The target is a GYD domain-containing protein with this sequence: MPLYVMLANLTGRGRRMGHDNPNLLSEAAAAVETPSGRILTQYAVLGRYDFVIITEAADNQSAVRLSLELGLTAGLNIETLPALHIGVLSDEEHISVLRDAGVALNLPTGPDESDATDDWRIPDQPA

The starting binder is a nanobody with this sequence: EVQLVESGGGLVQPGGSLRLSCAASGFDFEYYYMSWVRQAPGKGLEWIGRISVLGFTEYNPSLKSLVTISRDNSKNTLYLQMNSLRAEDTATYYCARDLGYRPDEGEYYLDYWGQGTTVTVSS

The predicted pose of the binder on its target:
């Protein structure tokens, strides 16, 4: 199924619900899944957004339903981005690996990369 | 102080129809999935179906043609419409607040339940 990236912020209601139920997001994710709209993984992140949620949906209509259901259930304000898979530039393994690691290679004076992930791989992802 | 109160049960003849209601209080009903579950005398629990916060429904495949779940968020009320009732539909019917499927437990997590309303289908 097509991939969607959901960038989410807790609303005031979401913060109150999450205070009362620390498992709110995992429970909401379980509640909203259908065969045509699934949550693959979710990350708590730092910065402008509170969560990044990777989903798949059969089409844009299913993605909209999933986004609205999740936003209502978990108290989230969600920006949904249709996503194209570009990390499988299989002739360019370096780009995919570094993108997953978040390392910027093209900077003339990059940070210390002592933990650069030369020997890591993302497992093959199931459908 | 979450409360779920089912009503509308009773005696009905085979082939008849019945609508059950579930009055919810003590929580923001409109932000929760809700489920119906039944238990026939001497039998285990049988999941009937669920309804999303947007009103989309899922049903147990064996019951799909017999039931319709709806909700009225302005009345904090969940409904179960049952048609073409058979003797095997005799059961206590429960509504429950639905927190979703737990794959590691292999079942739906329903955290608050009503006391149930009894439906008897008898000729």
């Amino acid at each position: 199924m097509p991939l969607y990236v959901m960038l989410a912020n807790l609303t005031g209601r979401g913060r109150r619900m999450g205070h009362d139920n620390p498992n709110l997001l995992s429970e909401a994710a379980a509640a909203v899944e259908t065969p045509s709209g699934r949550i693959l993984t979710q990350y708590a992140v730092l910065g402008r957004y509170d969560f990044v949620i990777i989903t798949e949906a059969a089409d844009n209509q299913s993605a909209v339903r999933l986004s609205l259901e999740l936003g209502l259930t978990a108290g989230l304000n969600i920006e949904t981005l249709p996503a194209l898979h570009i990390g499988v530039l299989s002739d360019e393994e370096h780009i995919s690996v570094l993108r997953d690691a978040g390392v910027a290679l093209n900077l003339p004076t990059g940070p210390d990369e002592s933990d650069a992930t030369d020997d890591w791989r993302i497992p093959d992802q199931p459908a | 102080e979450v409360q779920l109160v089912e009503s509308g049960g009773g005696l009905v003849q085979p082939g008849g129809s019945l609508r059950l209601s579930c009055a919810a209080s003590g929580f923001d009903f409109e932000y929760y999935y809700m489920s119906w579950v039944r238990q026939a005398p001497g039998k285990g629990l049988e999941w009937i179906g669920r309804i999303s916060v947007l009103g989309f429904t899922e049903y147990n495949p064996s019951l799909k043609s017999l039931v319709t779940i709806s909700r009225d968020n302005s009345k904090n009320t969940l409904y179960l419409q049952m048609n073409s009732l058979r003797a095997e539909d005799t059961a206590t019917y429960y509504c429950a607040r639905d927190l979703g499927y737990r794959p590691d437990e292999g079942e739906y997590y329903l955290d608050y339940w009503g006391q149930g309303t009894t439906v008897t289908v008898s000729s």

The site is mostly helical, with nonpolar target residues such as A31, V32, L68 and L72 among the charged R13, E27, R65 and E69. All three binding loops of the nanobody, CDR1 to CDR3, reach it. Numbering runs sequentially along each chain. All structures and binding effects here are computed, not measured.

The first design carries L54→D/F56→Y in CDR2, where L54 rests on the target's L68, E69 and L72, and F56 on its R65. The pair is predicted to be damaging, so the starting nanobody remains the current lead. No reliable pose emerges. A carboxylate probably fits poorly between leucines and a glutamate, though the tyrosine may contribute.

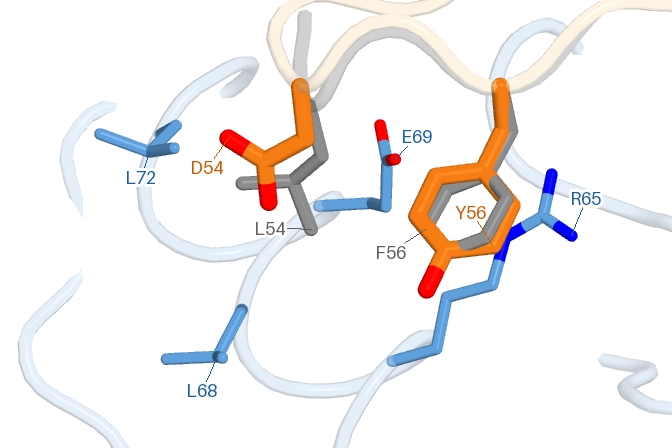
L54→D/F56→Y on the earlier pose, with old side chains gray, new ones orange, and target R65, L68, E69 and L72 blue. Only one of the repeated predictions is pictured each time, with dashes for its possible hydrogen bonds; only those that persist from model to model count as bonds in the text.

L99→I alters a CDR3 leucine that only grazes target E27, A30 and A31. Predicted to be advantageous, this design becomes the current lead. The pose shifts and I99 settles against target E27, perhaps because branching nearer the backbone fits this surface better.

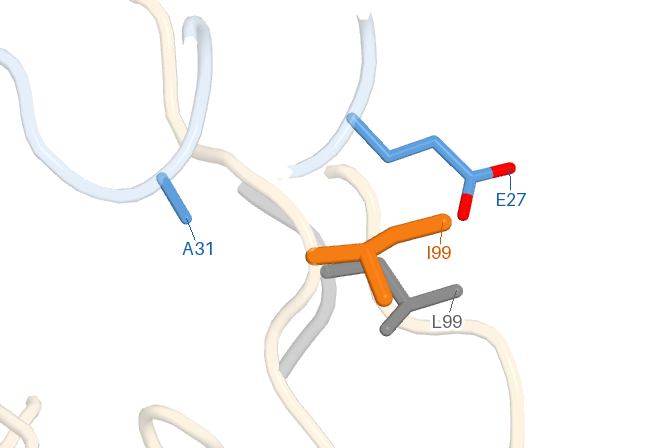
L99→I beside target E27 and A31.

L54→D/I99→L replaces the leucine lying on target L68, E69 and L72, and the isoleucine touching target E27. The predicted effect is severely damaging, with no dependable pose. Only D54 separates this sequence from the start, which strengthens the inference that the patch rejects an acid.

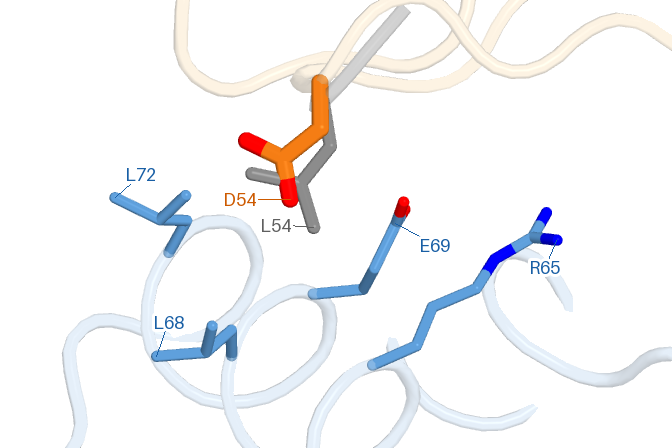
L54→D on the earlier pose, with target R65, L68, E69 and L72.

In Y31→P/F56→W, the CDR1 tyrosine against target R13 and L72 changes along with the phenylalanine against target R65. This is predicted to be very damaging, and the binder cannot be placed with confidence. Proline may distort its loop, or tryptophan may be too bulky.

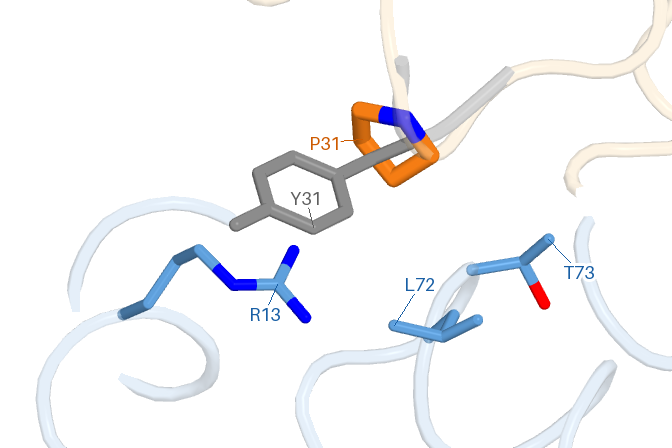
Y31→P on the earlier pose, with target R13, L72 and T73.

Y31→W/Y33→R exchanges two CDR1 tyrosines. Y31 touches target R13 and L72, while Y33 covers target A31, V32, E69 and T73 and hydrogen-bonds to that glutamate. The design is predicted to be strongly damaging and has no credible pose. Burying arginine against nonpolar residues could be costly, as could enlarging the ring at 31.

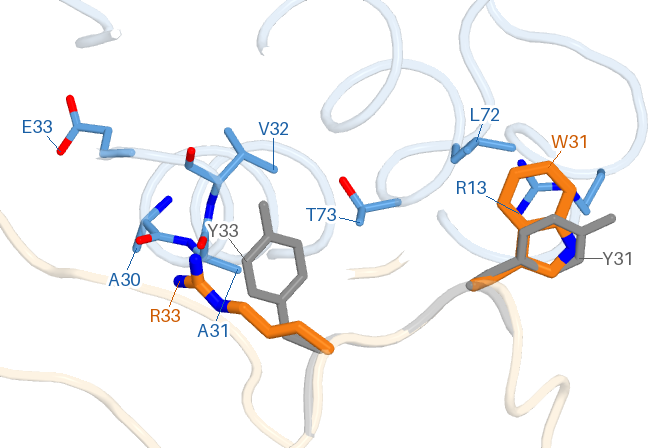
Y31→W/Y33→R on the earlier pose, near target R13, A31, V32, L72 and T73.

Y33→F removes just the hydroxyl that bonds to target E69. It is predicted to be tolerated, with essentially no change, and the current lead stands. In a shifted pose, F33 still covers target A31, V32 and T73, and binder L54 gains a backbone hydrogen bond to E69. The hydroxyl thus seems dispensable.

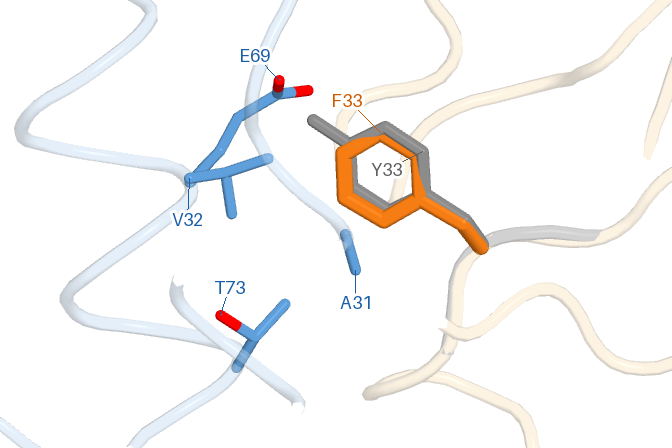
Y33→F on the new pose, with target A31, V32, E69 and T73.

D98→G/D111→S removes two CDR3 aspartates, neither in lasting contact with the target. The pair is predicted to be advantageous and joins I99 in the current lead. The new residues make no steady contact either, but the pose shifts: binder Y33 replaces R50 in bonding to the backbone of target A31, and I99 packs against that alanine. Altered loop shape or reduced negative charge may be responsible.

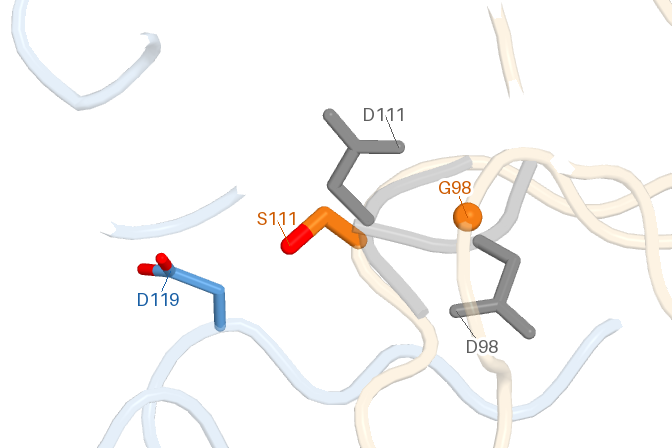
D98→G/D111→S on the new pose, with target D119.

Also in CDR3, R97→Y/Y108→D changes an arginine that brushes target N21 and a tyrosine with no stable target partner. The result is predicted to be damaging. Neither replacement engages the target. As the pose shifts, the bond to target A31 returns from binder Y33 to R50, and I99 meets target E27. These contacts do not explain the loss.

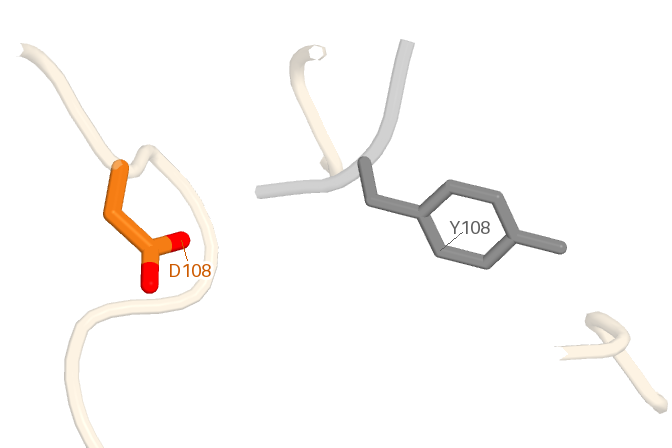
Y108→D on the new pose, with no target residue near enough to draw.

Y31→H puts a smaller, more polar ring where tyrosine lies on target R13 and L72. The mutation is predicted to be damaging. Histidine stays against R13 and even hydrogen-bonds to it, but loses L72, suggesting that the bond cannot repay the lost nonpolar packing.

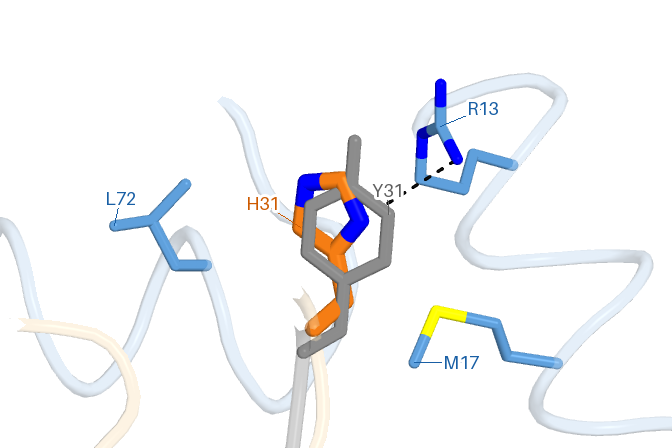
Y31→H with target R13, M17 and L72.

F56→R/S111→N replaces the ring on target R65 and a serine without steady target contact. Together they are predicted to be highly damaging. In a shifted pose, R56 forms a salt bridge with target E69, bonds to the backbone of A31 and touches T34, while N111 stays unengaged. However, R56 lies near the like-charged target R65, and binder V53 loses target T73. These costs plausibly outweigh the new bonds.

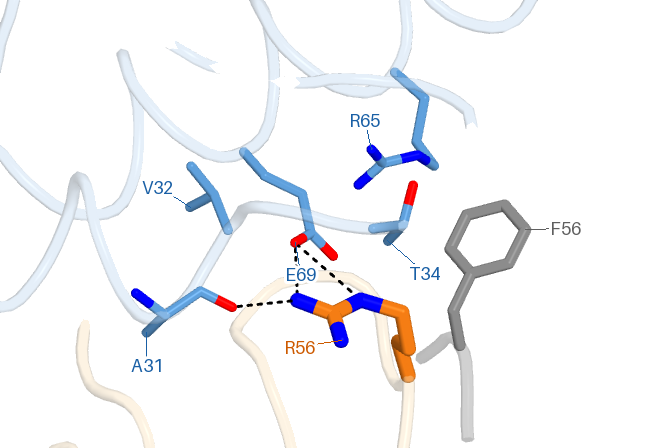
F56→R among target A31, T34, R65 and E69.

Y31→G/Y108→G strips away two rings, the first lying on target R13 and L72, the second without a regular target partner. The design is predicted to be severely damaging, and its pose is uncertain. Lost packing at 31 is a likely cause, although two glycines may also loosen the loops.

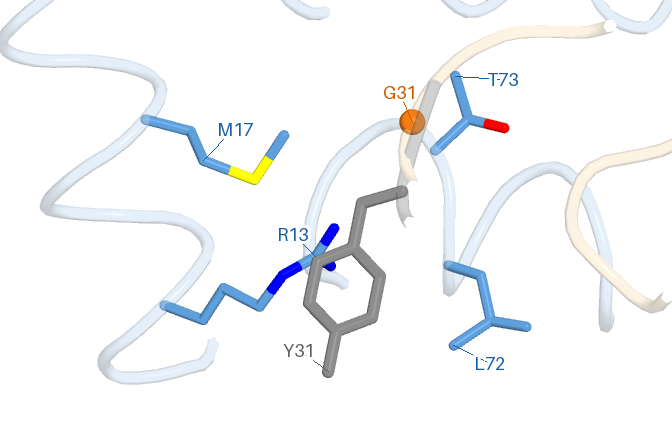
Y31→G with target R13, M17, L72 and T73.

Y33→A/I99→T shrinks two residues that meet target A31, with Y33 also contacting target E69 and T73. The predicted effect is damaging. The binder adopts a different pose, in which A33 hardly reaches target A31, and T99 lies on target V32 and E33, bonding to the latter's backbone. The ring at 33 may help fix the binder's orientation.

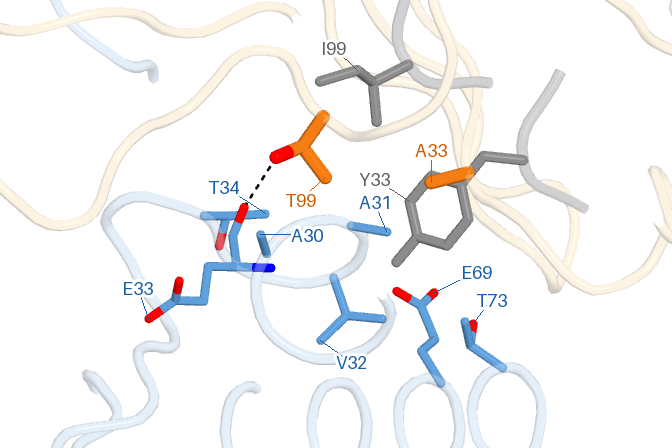
Y33→A/I99→T near target A31, V32, E33, E69 and T73.

Y33→F/S52→L removes two hydroxyls, in CDR1 and CDR2, that both bond to target E69. This combination is predicted to be very damaging and yields no trustworthy pose. Since Y33→F was tolerated earlier, suspicion falls on crowding by leucine, or on depriving the glutamate of both donors at once.

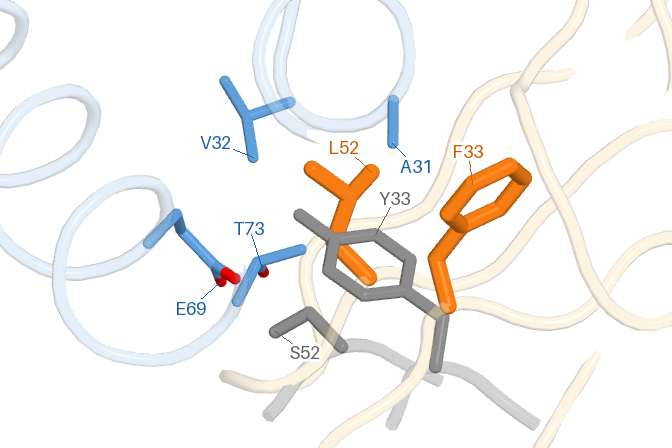
Y33→F/S52→L with target A31, V32, E69 and T73.

L54→Y/R102→K changes the leucine on target E69 and L72 and a CDR3 arginine that skims target A30. It is predicted to be strongly damaging, leaving the binder's placement unresolved. Tyrosine may be too large to fit against the helix, though the lysine's share is unknown.

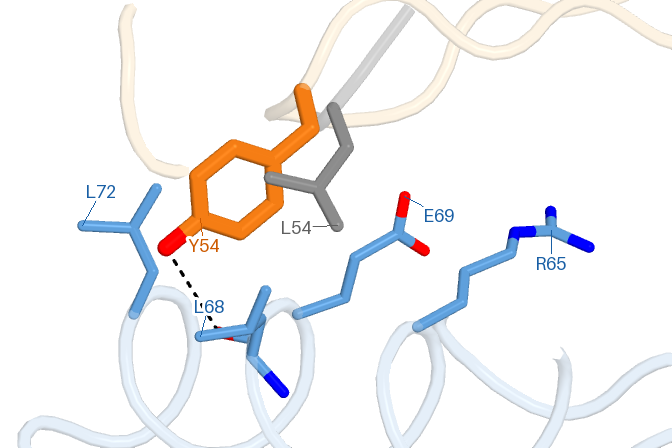
L54→Y with target R65, L68, E69 and L72.

F56→R/Y108→V replaces the ring against target R65 and a tyrosine lacking steady target contact. The pair is predicted to be highly damaging. V108 finds no partner, while R56 again bridges to target E69 and sits near R65. The same outcome with a different companion mutation points to the arginine.

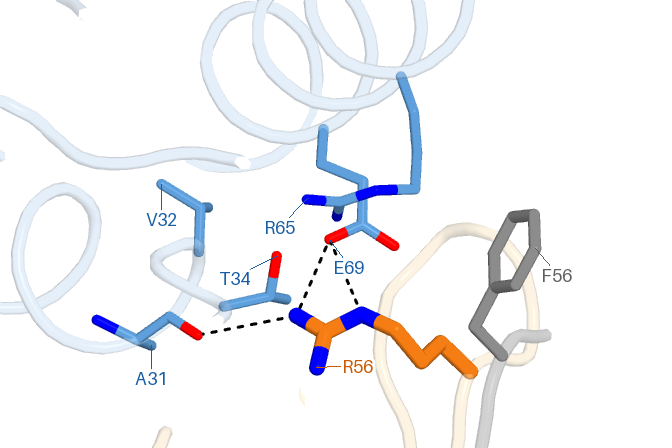
F56→R beside target A31, T34, R65 and E69.

F56→I keeps the residue on target R65 nonpolar but removes its ring. The prediction is that this is severely damaging. I56 still touches R65, so the contact alone does not explain the loss. A flat aromatic face probably suits arginine, through a cation–π interaction, in a way that a branched chain cannot.

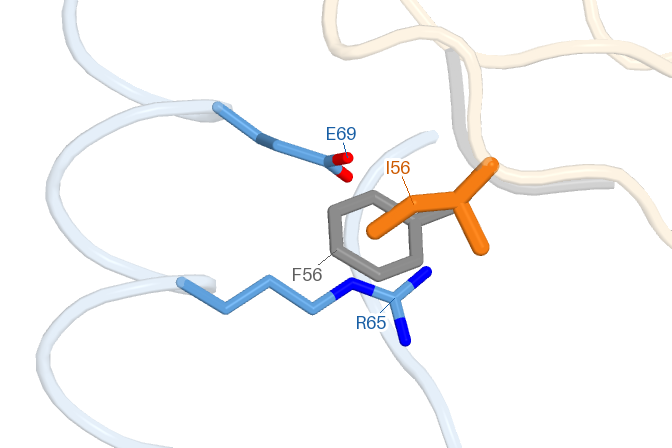
F56→I with target R65 and E69.

Y33→F/R102→W alters the tyrosine bonded to target A31 and E69 and the arginine that grazes target A30. The design is predicted to be advantageous and becomes the current lead. W102 packs against A30, and F33 covers target A31, V32, E69 and T73. As the pose shifts, binder Y32 reaches target N21 and L24, and Y31 gains a backbone bond to target T73, while binder V53 and I99 lose some packing. Tryptophan's broad surface may drive the gain, but neither mutation is tested alone in this background.

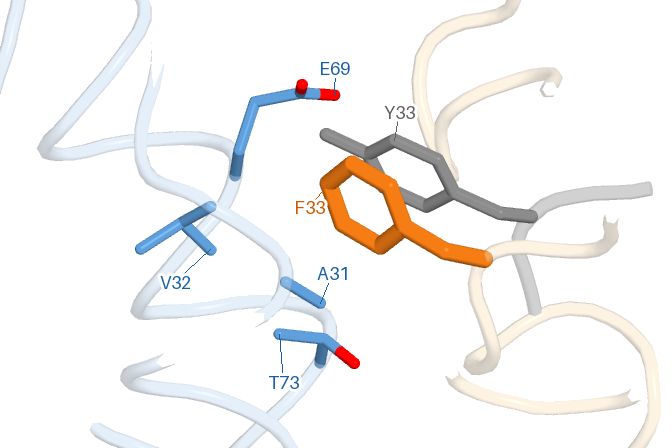
Y33→F against target A31, V32, E69 and T73.

The best design overall carries Y33→F/D98→G/L99→I/R102→W/D111→S. It is predicted to bind far better than the start, although confidence in its modelled interface is only moderate. Its sequence is: EVQLVESGGGLVQPGGSLRLSCAASGFDFEYYFMSWVRQAPGKGLEWIGRISVLGFTEYNPSLKSLVTISRDNSKNTLYLQMNSLRAEDTATYYCARGIGYWPDEGEYYLSYWGQGTTVTVSS

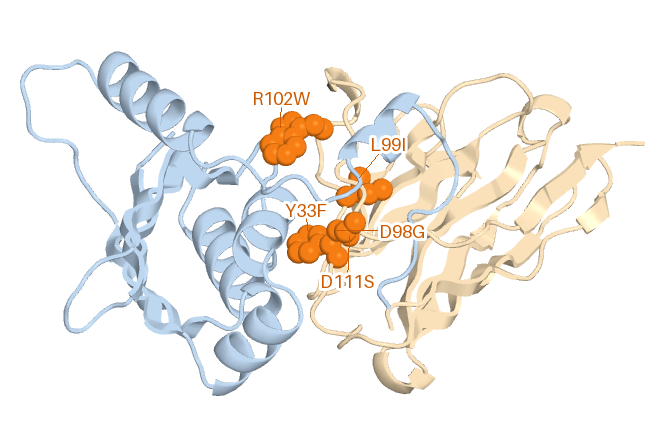
The final complex, with the target pale blue, the binder pale orange and the mutated side chains as orange spheres.

Against this target, the predictions favor aromatic and aliphatic packing around a well-satisfied target E69. In CDR1 they favor tyrosine at 31, spanning target R13, M17 and L72, and a ring at 33, with or without its hydroxyl, over target A31 and V32. In CDR2 they favor a small hydrogen-bond donor at 52 for target E69, leucine at 54 against target L68 and L72, and phenylalanine at 56 on target R65. The final model also has salt bridges from binder E58 to target R65 and from binder R97 to target E27, neither tested separately.

CDR3 appears to offer the most room for change. Isoleucine is favored at 99, as are, on the evidence of paired mutations, tryptophan at 102 and loss of the aspartates at 98 and 111. The predictions argue against an acid at 54, arginine or isoleucine at 56, and small residues in place of the CDR1 rings, even where new polar bonds appear. More tentatively, they disfavor added bulk at 52 and 54.